The target is an SMI1/KNR4 family protein from Bacillales.

Target sequence: MWREKLEEVKKYLNGFGRETDAPASEKEIQIFTEEVKGKFGFDLPEDYIDLLKVMNGYEFNGFIIYGIDGRLLEKKPDEHINGFIELSEIWYENEHQKQYAIIGEDNISWYVYDLVSKKYVIVDNPGGGEMEYFDRFDEIIAKLLTDSIS

Starting binder sequence: SEELQRRIQEAKAEVVERSRGESDPEKVLEILREVLRERGIDENEFFAEFLSPDVSFDNYHDPEYRFVFGLLKRAIIEELLARRRAERERQ

Predicted structure:
């Protein structure tokens, strides 16, 4: 599901002369996942790692999927990557956020994996409205990608 | 405290209202600093509370509000990242 939506997004962006971010290498992923475990004490969802293998981060229309921080990459990325570790350090100043692996955001929400409930959640940032729950990575990422080009 | 949280929520709403029509994060940050000064709210306390989840947000369905809030969020994040990077370089 999310792979099909990603192809749709790639085609859409290509119409503007834009490309999605390059895949992360296996070595970059290993270093990244070890640092996440060391700093924050959790394992990243395998589905999120699978996304990084085809696209290291995403940003369009205020919709963001975090990627491997640029300092951990072998080659400097062509465009800025919103780093998972660097952003998590900001978010984790709030203890409540530590229950989440935070994989993305939009203007008013975080896109997270709840480490306790094992569900994917869209959480409203300004203390607002609904939390939206998903059983699968496919669902929350397809929604993010769909909304970003709508 | 509950009073501080209420003052911060009121300040958030004022910043977004005063920033309608803006497209420049630096301008939104200037407005924020003016609002915080006028209300006697410490900037670092505001940043800490702004970036936390909160249930007291009435206008999140308004697209213009969401856009301005996103600008404010981006401005604050970039400021905090800059502070962290500067601190690491001093070590």
């Amino acid at each position: 599901m999310w792979r099909e939506k990603l192809e749709e997004v790639k085609k859409y962006l290509n119409g503007f002369g834009r490309e999605t971010d390059a895949p992360a290498s296996e070595k970059e992923i290993q270093i990244f996942t070890e640092e996440v475990k060391g700093k924050f004490g959790f394992d990243l969802p395998e589905d999120y790692i699978d996304l990084l293998k085809v696209m290291n981060g995403y940003e369009f229309n205020g919709f963001i999927i975090y990627g491997i921080d640029g300092r951990l990459l072998e080659k400097k990325p062509d465009e800025h990557i919103n780093g998972f570790i660097e952003l998590s350090e900001i978010w984790y100043e709030n203890e409540h956020q530590k229950q989440y692996a935070i994989i993305g955001e939009d203007n008013i929400s975080w896109y997270v994996y709840d480490l306790v409930s094992k569900k994917y959640v869209i959480v409203d940032n300004p203390g607002g409205g609904e939390m939206e729950y998903f059983d699968r990575f496919d669902e929350i990422i397809a929604k993010l990608l769909t909304d970003s080009i709508s | 405290s509950e009073e501080l949280q209420r003052r911060i929520q009121e300040a958030k709403a004022e910043v977004v209202e005063r920033s309608r029509g803006e497209s420049d994060p630096e301008k939104v940050l200037e407005i924020l600093r003016e609002v915080l000064r006028e209300r006697g709210i410490d900037e670092n306390e505001f940043f800490a509370e702004f970036l936390s989840p909160d249930v007291s947000f009435d206008n999140y369905h308004d697209p213009e509000y969401r856009f301005v809030f996103g600008l404010l969020k981006r401005a604050i994040i970039e400021e905090l990242l800059a502070r962290r990077r500067a601190e690491r370089e001093r070590q």

Every structure and every change in binding described here is computed by a prediction model; nothing has been measured in a laboratory.

The first trial makes two substitutions in the starting binder, which serves as the first template: glutamate in place of Phe50, on the third helix, and lysine in place of Arg84, on the fourth. The binding call for the pair against the target is a predicted loss. In the template, Arg84 forms a salt bridge with the target's Glu93, packs against Glu89 and hydrogen-bonds to that residue's backbone. Lysine keeps the positive charge but is left with only a faint contact to Ile90. Phe50 has just a slight contact with the target's Asn125, and glutamate has none that lasts. Positive charge alone is probably not enough at position 84, though the two changes are not separated. The template stays as it was.

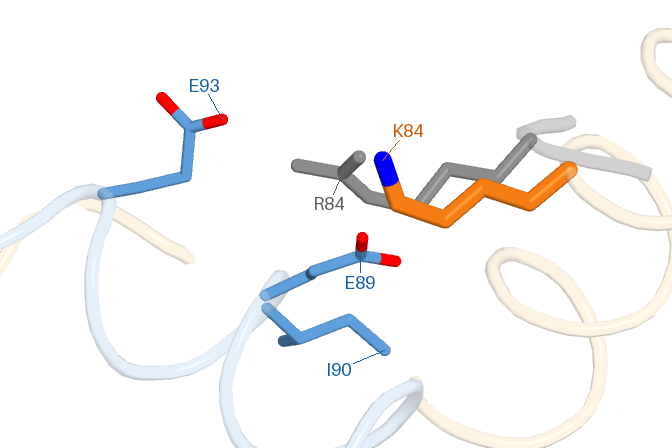
Lysine in place of Arg84, with the old side chain in gray, the new one in orange and the target's Glu89, Ile90 and Glu93 in blue. Dashes in these pictures mark polar contacts in a single prediction; some don't hold up in repeat predictions, and the text doesn't count them.

The second trial changes three residues: leucine in place of Pro53 and arginine in place of Asp54, both in the loop before the fourth helix, and tyrosine in place of Phe69, on that helix. Together they are likely an improvement, by prediction, and they become the new template. Pro53 packs only on the target's Trp110; Leu53 reaches Trp91, Gln97, Tyr100 and Val123, and its backbone hydrogen-bonds to Gln97. Asp54 gives up its contacts with Pro126 and Gly127, and Arg54 only grazes Gly128. Tyr69 still packs on Pro126, adds Ile108 and hydrogen-bonds to Asn125. A plausible reason for the gain is the larger nonpolar contact around Leu53, but the trial cannot divide the credit.

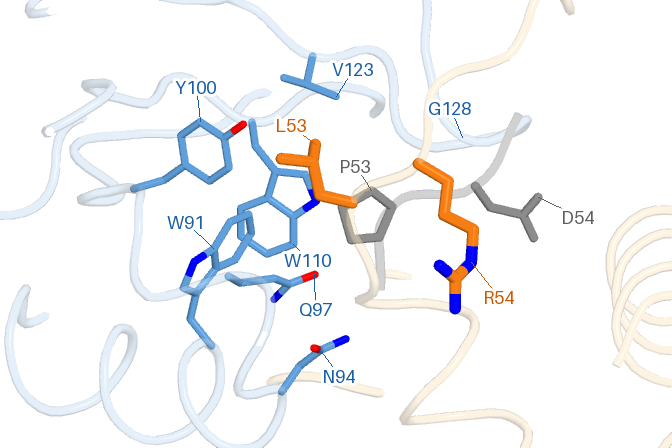
Leucine in place of Pro53 and arginine in place of Asp54, with the target's Trp91, Asn94, Gln97, Tyr100, Trp110, Val123 and Gly128.

The third trial places tyrosine at Leu51 on the third helix, and valine at Leu81 and methionine at Arg84 on the fourth. The triple variant is likely to bind the target far less avidly than the template, according to the model, and is dropped. Tyr51 exchanges packing on the target's Trp110 for packing on Trp91, with a backbone hydrogen bond to Gln97. Val81 still packs on Glu86 and Ile90. Met84 also packs on those two, but the salt bridge from Arg84 to Glu93 is gone. Losing a positive charge beside acidic residues probably contributes; how much belongs to the other two changes is unknown.

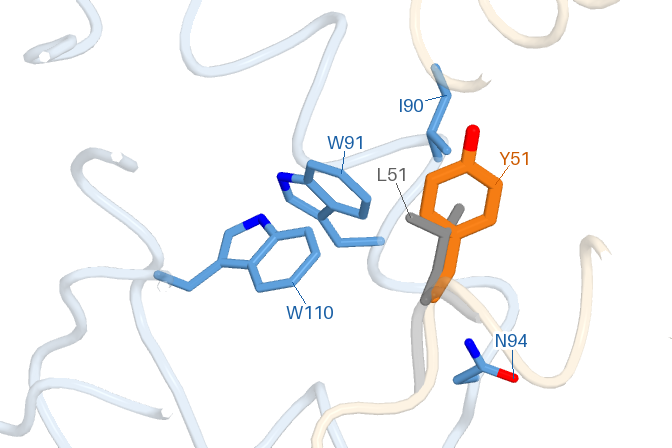
Tyrosine in place of Leu51, with the target's Ile90, Trp91, Asn94 and Trp110.

The fourth trial puts leucine in place of Ala48, on the third helix, and arginine in place of Glu64, on the fourth. Bottom line on the pair: improved binding is predicted, and both changes are carried forward. Ala48 has no steady contact with the target, whereas Leu48 packs on Glu93 and Asn94 and makes a backbone hydrogen bond to Asn94. Position 64 touches nothing on the target before or after. Nearby, the binder's Ser52 gains a hydrogen bond to His96. The larger side chain at 48 probably helps by filling more of the interface, though a contribution from Arg64 cannot be excluded.

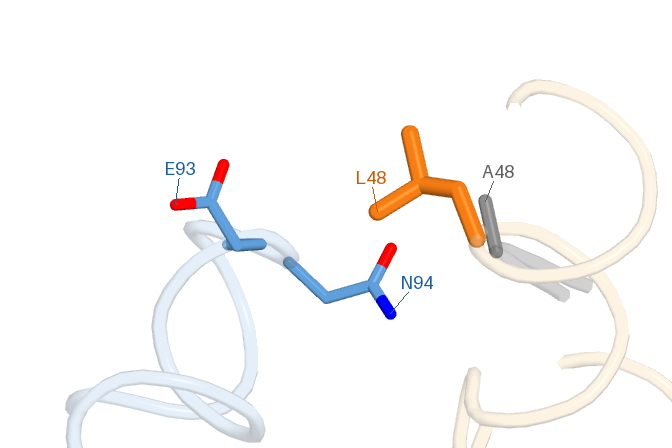
Leucine in place of Ala48, with the target's Glu93 and Asn94.

The fifth trial introduces isoleucine in place of Ser52, in the loop, and tyrosine in place of Arg84. Under this pair, predicted binding to the target is much worse, and the template is kept. Ile52 packs on the target's Asn94 but cannot replace the hydrogen bond from Ser52 to His96. Tyr84 packs on Glu86 and Glu89, yet the salt bridges from Arg84 to Glu89 and Glu93 disappear. Leu48 also loses its contacts with Glu93 and its backbone hydrogen bond to Asn94. An uncharged ring is likely a poor substitute for a cation among these glutamates.

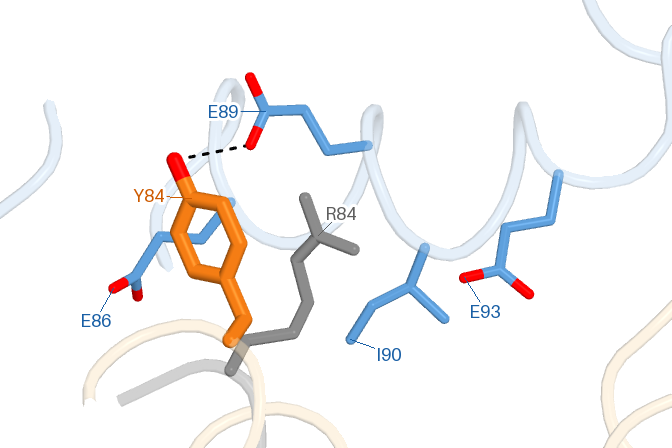
Tyrosine in place of Arg84, with the target's Glu86, Glu89, Ile90 and Glu93.

The sixth trial brings in lysine in place of Phe57, in the loop, and histidine in place of Arg88, near the end of the fourth helix. The consequence for complex formation with the target is a predicted loss, and neither change is kept. Phe57 packs on the target's Pro126 and shares a backbone hydrogen bond with it; Lys57 only brushes Gly127 and Gly128. In this template Arg88 lies near the binder's own Arg71, a like charge, and His88 makes no steady contact with the target. The likelier cost is the exchange of an aromatic side chain for a charged one beside a proline, even though several contacts appear elsewhere.

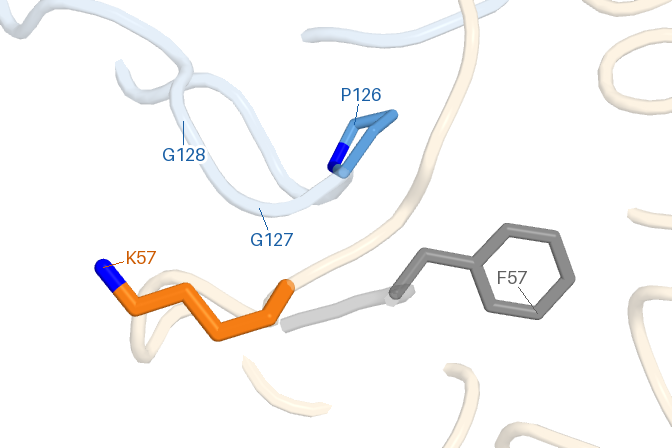
Lysine in place of Phe57, with the target's Pro126, Gly127 and Gly128.

The seventh trial substitutes isoleucine for Leu48 and glutamine for Lys73, on the fourth helix. The binding call for the pair against the target is a large predicted loss, so the template stands. Ile48 keeps the backbone hydrogen bond to the target's Asn94 but loses the packing on Glu93 and Asn94. Lys73 has a salt bridge with Glu105, hydrogen bonds to the backbones of Asp106 and Ser109, and packing on Trp110; Gln73 retains just a hydrogen bond to Glu105. Loss of the positive charge at 73 is a reasonable suspect, with the altered shape at 48 as another.

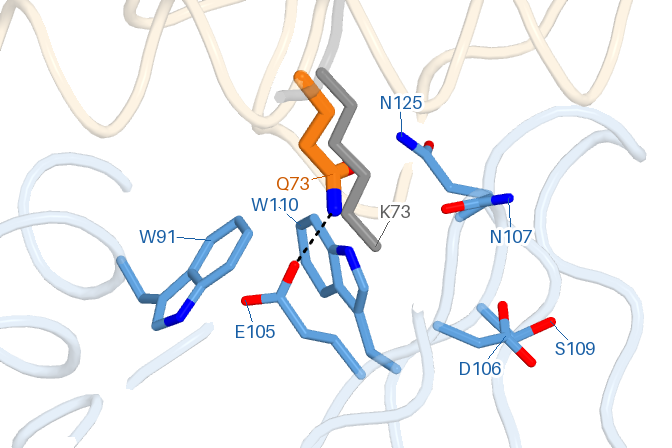
Glutamine in place of Lys73, with the target's Trp91, Glu105, Asp106, Asn107, Ser109, Trp110 and Asn125.

The eighth trial makes three changes: serine in place of Tyr60, in the loop, and leucine in place of both Tyr69 and Lys73. The set is likely a severe setback, in the model's estimate, and is not adopted. Tyr60 packs on the target's Pro126, Gly127 and Glu130 and hydrogen-bonds to Glu130, while Ser60 has little more than passing contact. Leu69 loses the packing on Ile108, and Leu73 loses the salt bridge to Glu105 along with both backbone hydrogen bonds. Leucine at 73 is nonpolar where the target presents acid, which probably accounts for part of the loss.

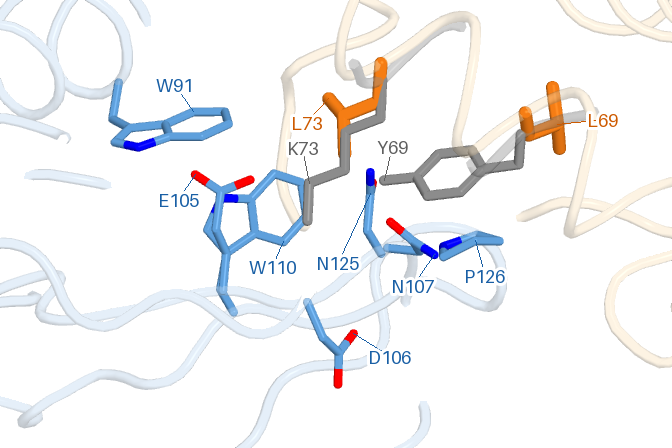
Leucine in place of Lys73 and of Tyr69, with the target's Trp91, Glu105, Asp106, Asn107, Trp110, Asn125 and Pro126.

The ninth trial sets tyrosine in place of Gly70 and arginine in place of Lys73, both on the fourth helix. This double variant is likely to bind the target less avidly than the template, as modelled, and is set aside. Tyr70 gains packing on the target's Asn107. Arg73 keeps the salt bridge with Glu105 and the packing on Trp110, but has one backbone hydrogen bond, to Asn107, where Lys73 has two. The binder's Tyr69 also stops packing on Ile108. The bulk of Tyr70 may disturb its surroundings, but the contacts do not settle which change costs more.

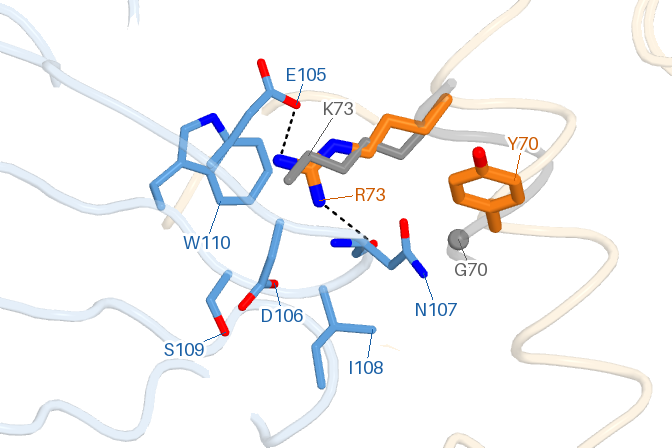
Arginine in place of Lys73 and tyrosine in place of Gly70, with the target's Glu105, Asp106, Asn107, Ile108, Ser109 and Trp110.

The tenth trial combines tryptophan in place of Phe50, tyrosine in place of Ser56, in the loop, and aspartate in place of Arg66, at the start of the fourth helix. Bottom line on the three: much poorer binding is expected, and the template is unchanged. Trp50 makes only slight contact with the target, as Phe50 does. Tyr56 loses even the light touches Ser56 has along residues 125 to 128. Arg66 forms a salt bridge with the target's Asp124; Asp66 packs on Ile108 instead. Placing a negative charge near Asp124 is the clearest likely fault, though not an isolated one.

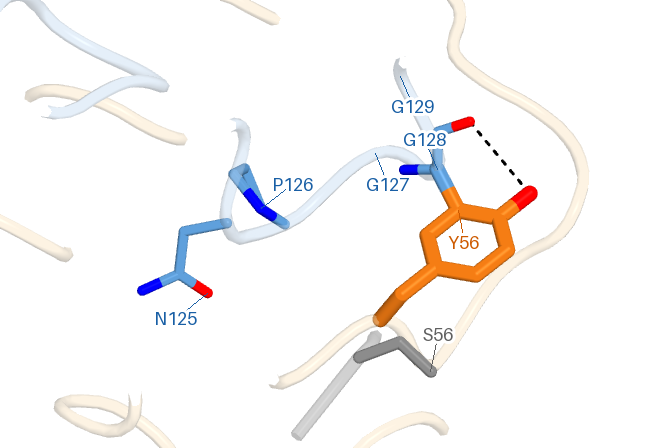
Tyrosine in place of Ser56, with the target's Asn125, Pro126, Gly127, Gly128 and Gly129.

The eleventh trial exchanges Phe50 for arginine, Leu51 for glutamate and Tyr69 for methionine. Under these three, predicted binding to the target is far worse, and none is retained. The binder also shifts on the target's surface. All three new side chains lack steady contacts, so Leu51 no longer packs on the target's Trp91, nor Tyr69 on Ile108 and Pro126. A charged glutamate is probably ill suited to a position that faces tryptophan. Because the whole binder moves, the individual contributions cannot be read.

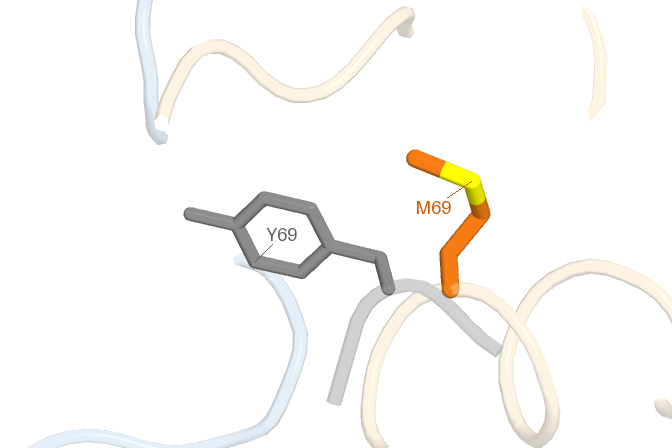
Methionine in place of Tyr69, with the old binder laid onto the new pose and no target residue close enough to be drawn.

The twelfth trial has methionine in place of Lys12, on the first helix, and valine in place of Glu45, on the third. The consequence for complex formation with the target is a predicted gain, and the pair enters the template. Neither position has a steady contact with the target before or after, and the binder's Phe57 even loses its packing on Pro126. The contacts therefore do not explain the result. An effect on the binder's own fold is possible, but nothing here shows it.

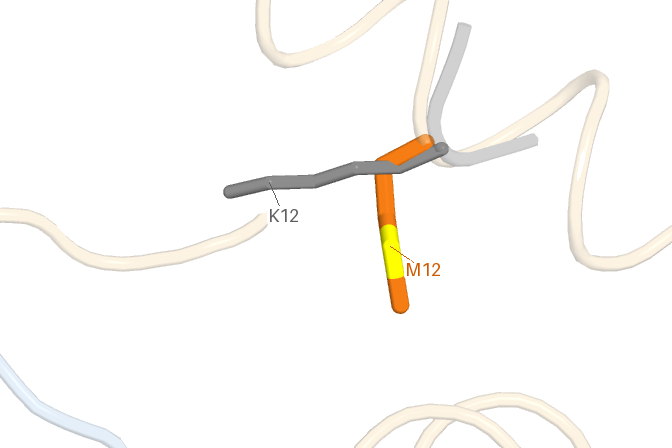
Methionine in place of Lys12, with no target residue close enough to be drawn.

The thirteenth trial tests glutamate in place of Leu48 and asparagine in place of Arg54. The binding call for the pair against the target is a predicted loss, and the template remains. Leu48 packs on the target's Glu93 and Asn94 and makes a backbone hydrogen bond to Asn94; Glu48 has only a weak contact with Glu93. Asn54 still packs on His96, as Arg54 does, and Ser52 gains a hydrogen bond to Asn94. Like charges at 48 and Glu93 are a likely part of the problem.

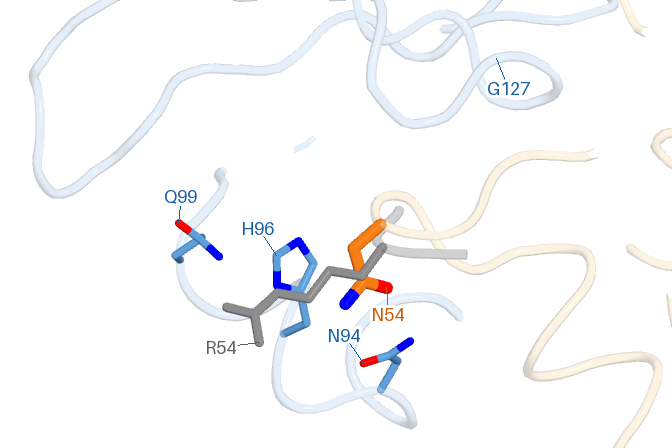
Asparagine in place of Arg54, with the target's Asn94, His96, Gln99 and Gly127.

The fourteenth trial alters three residues of the fourth helix: lysine in place of Arg74, glutamate in place of Leu81 and serine in place of Arg85. The set is likely a severe setback, by prediction, and is rejected. Arg74 loses its salt bridge with the target's Glu105, and Lys74 does not restore it. Arg85 loses its salt bridge with Glu86, and Ser85 makes no steady contact. Leu81 packs on Glu86, Leu87 and Ile90, but Glu81 barely meets the last two. An acid at 81 probably suits neither the nonpolar neighbours nor Glu86.

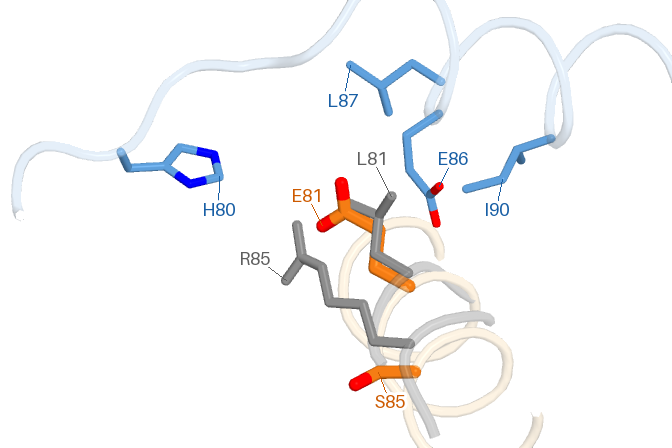
Glutamate in place of Leu81 and serine in place of Arg85, with the target's His80, Glu86, Leu87 and Ile90.

The fifteenth trial replaces Arg74 with tyrosine and Leu81 with phenylalanine. The double variant is likely to bind the target far less avidly than the template, according to the model, and is not carried forward. Phe81 packs on the same three target residues as Leu81. Tyr74, however, has no steady contact, so the salt bridge with Glu105 is lost; Arg85 also loses its salt bridge with Glu86, and Leu51 its packing on Trp110. The missing charge pairs probably matter, while the larger ring at 81 may add to the disturbance.

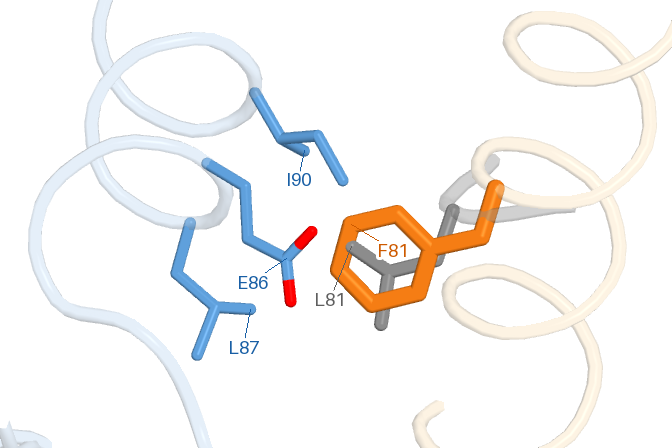
Phenylalanine in place of Leu81, with the target's Glu86, Leu87 and Ile90.

The best design is therefore the template formed in the twelfth trial. It carries leucine at 48 and 53, arginine at 54 and 64, tyrosine at 69, methionine at 12 and valine at 45, and its predicted binding is far better than that of the starting binder.

Final binder sequence: SEELQRRIQEAMAEVVERSRGESDPEKVLEILREVLRERGIDENVFFLEFLSLRVSFDNYHDPRYRFVYGLLKRAIIEELLARRRAERERQ

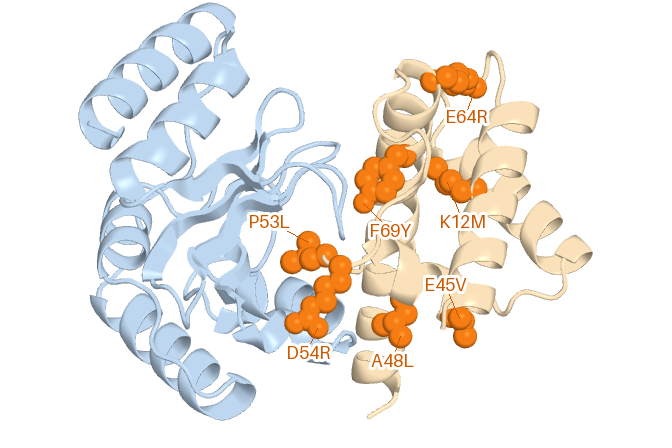
The whole final complex, with the target in pale blue, the binder in pale orange and the side chains that differ from the start as orange spheres.

The predictions favor a binder that meets this target with two kinds of surface. The first is nonpolar: leucines at 48, 51, 53 and 81 lie against the target's Trp91, Trp110, Ile90 and their neighbours, and tyrosines at 60 and 69 cover the stretch from Ile108 to Pro126. The second is positively charged: Arg84, Arg85 and Arg88 face the helix bearing Glu86, Glu89 and Glu93, Lys73 and Arg74 pair with Glu105, and Arg66 pairs with Asp124.

Shape matters as well as type. Lysine for arginine at 84 or 74, arginine for lysine at 73, and isoleucine for leucine at 48 all appear in variants predicted to be weaker. What to avoid, on this evidence, is acid at 48, 51, 66 or 81 and the loss of positive charge at 73, 74 or 84. Each of these lessons comes from substitutions made in company, so each is a strong suspicion, not an isolated effect. The gain from positions 12 and 45 is a reminder that a predicted improvement need not arise at the interface.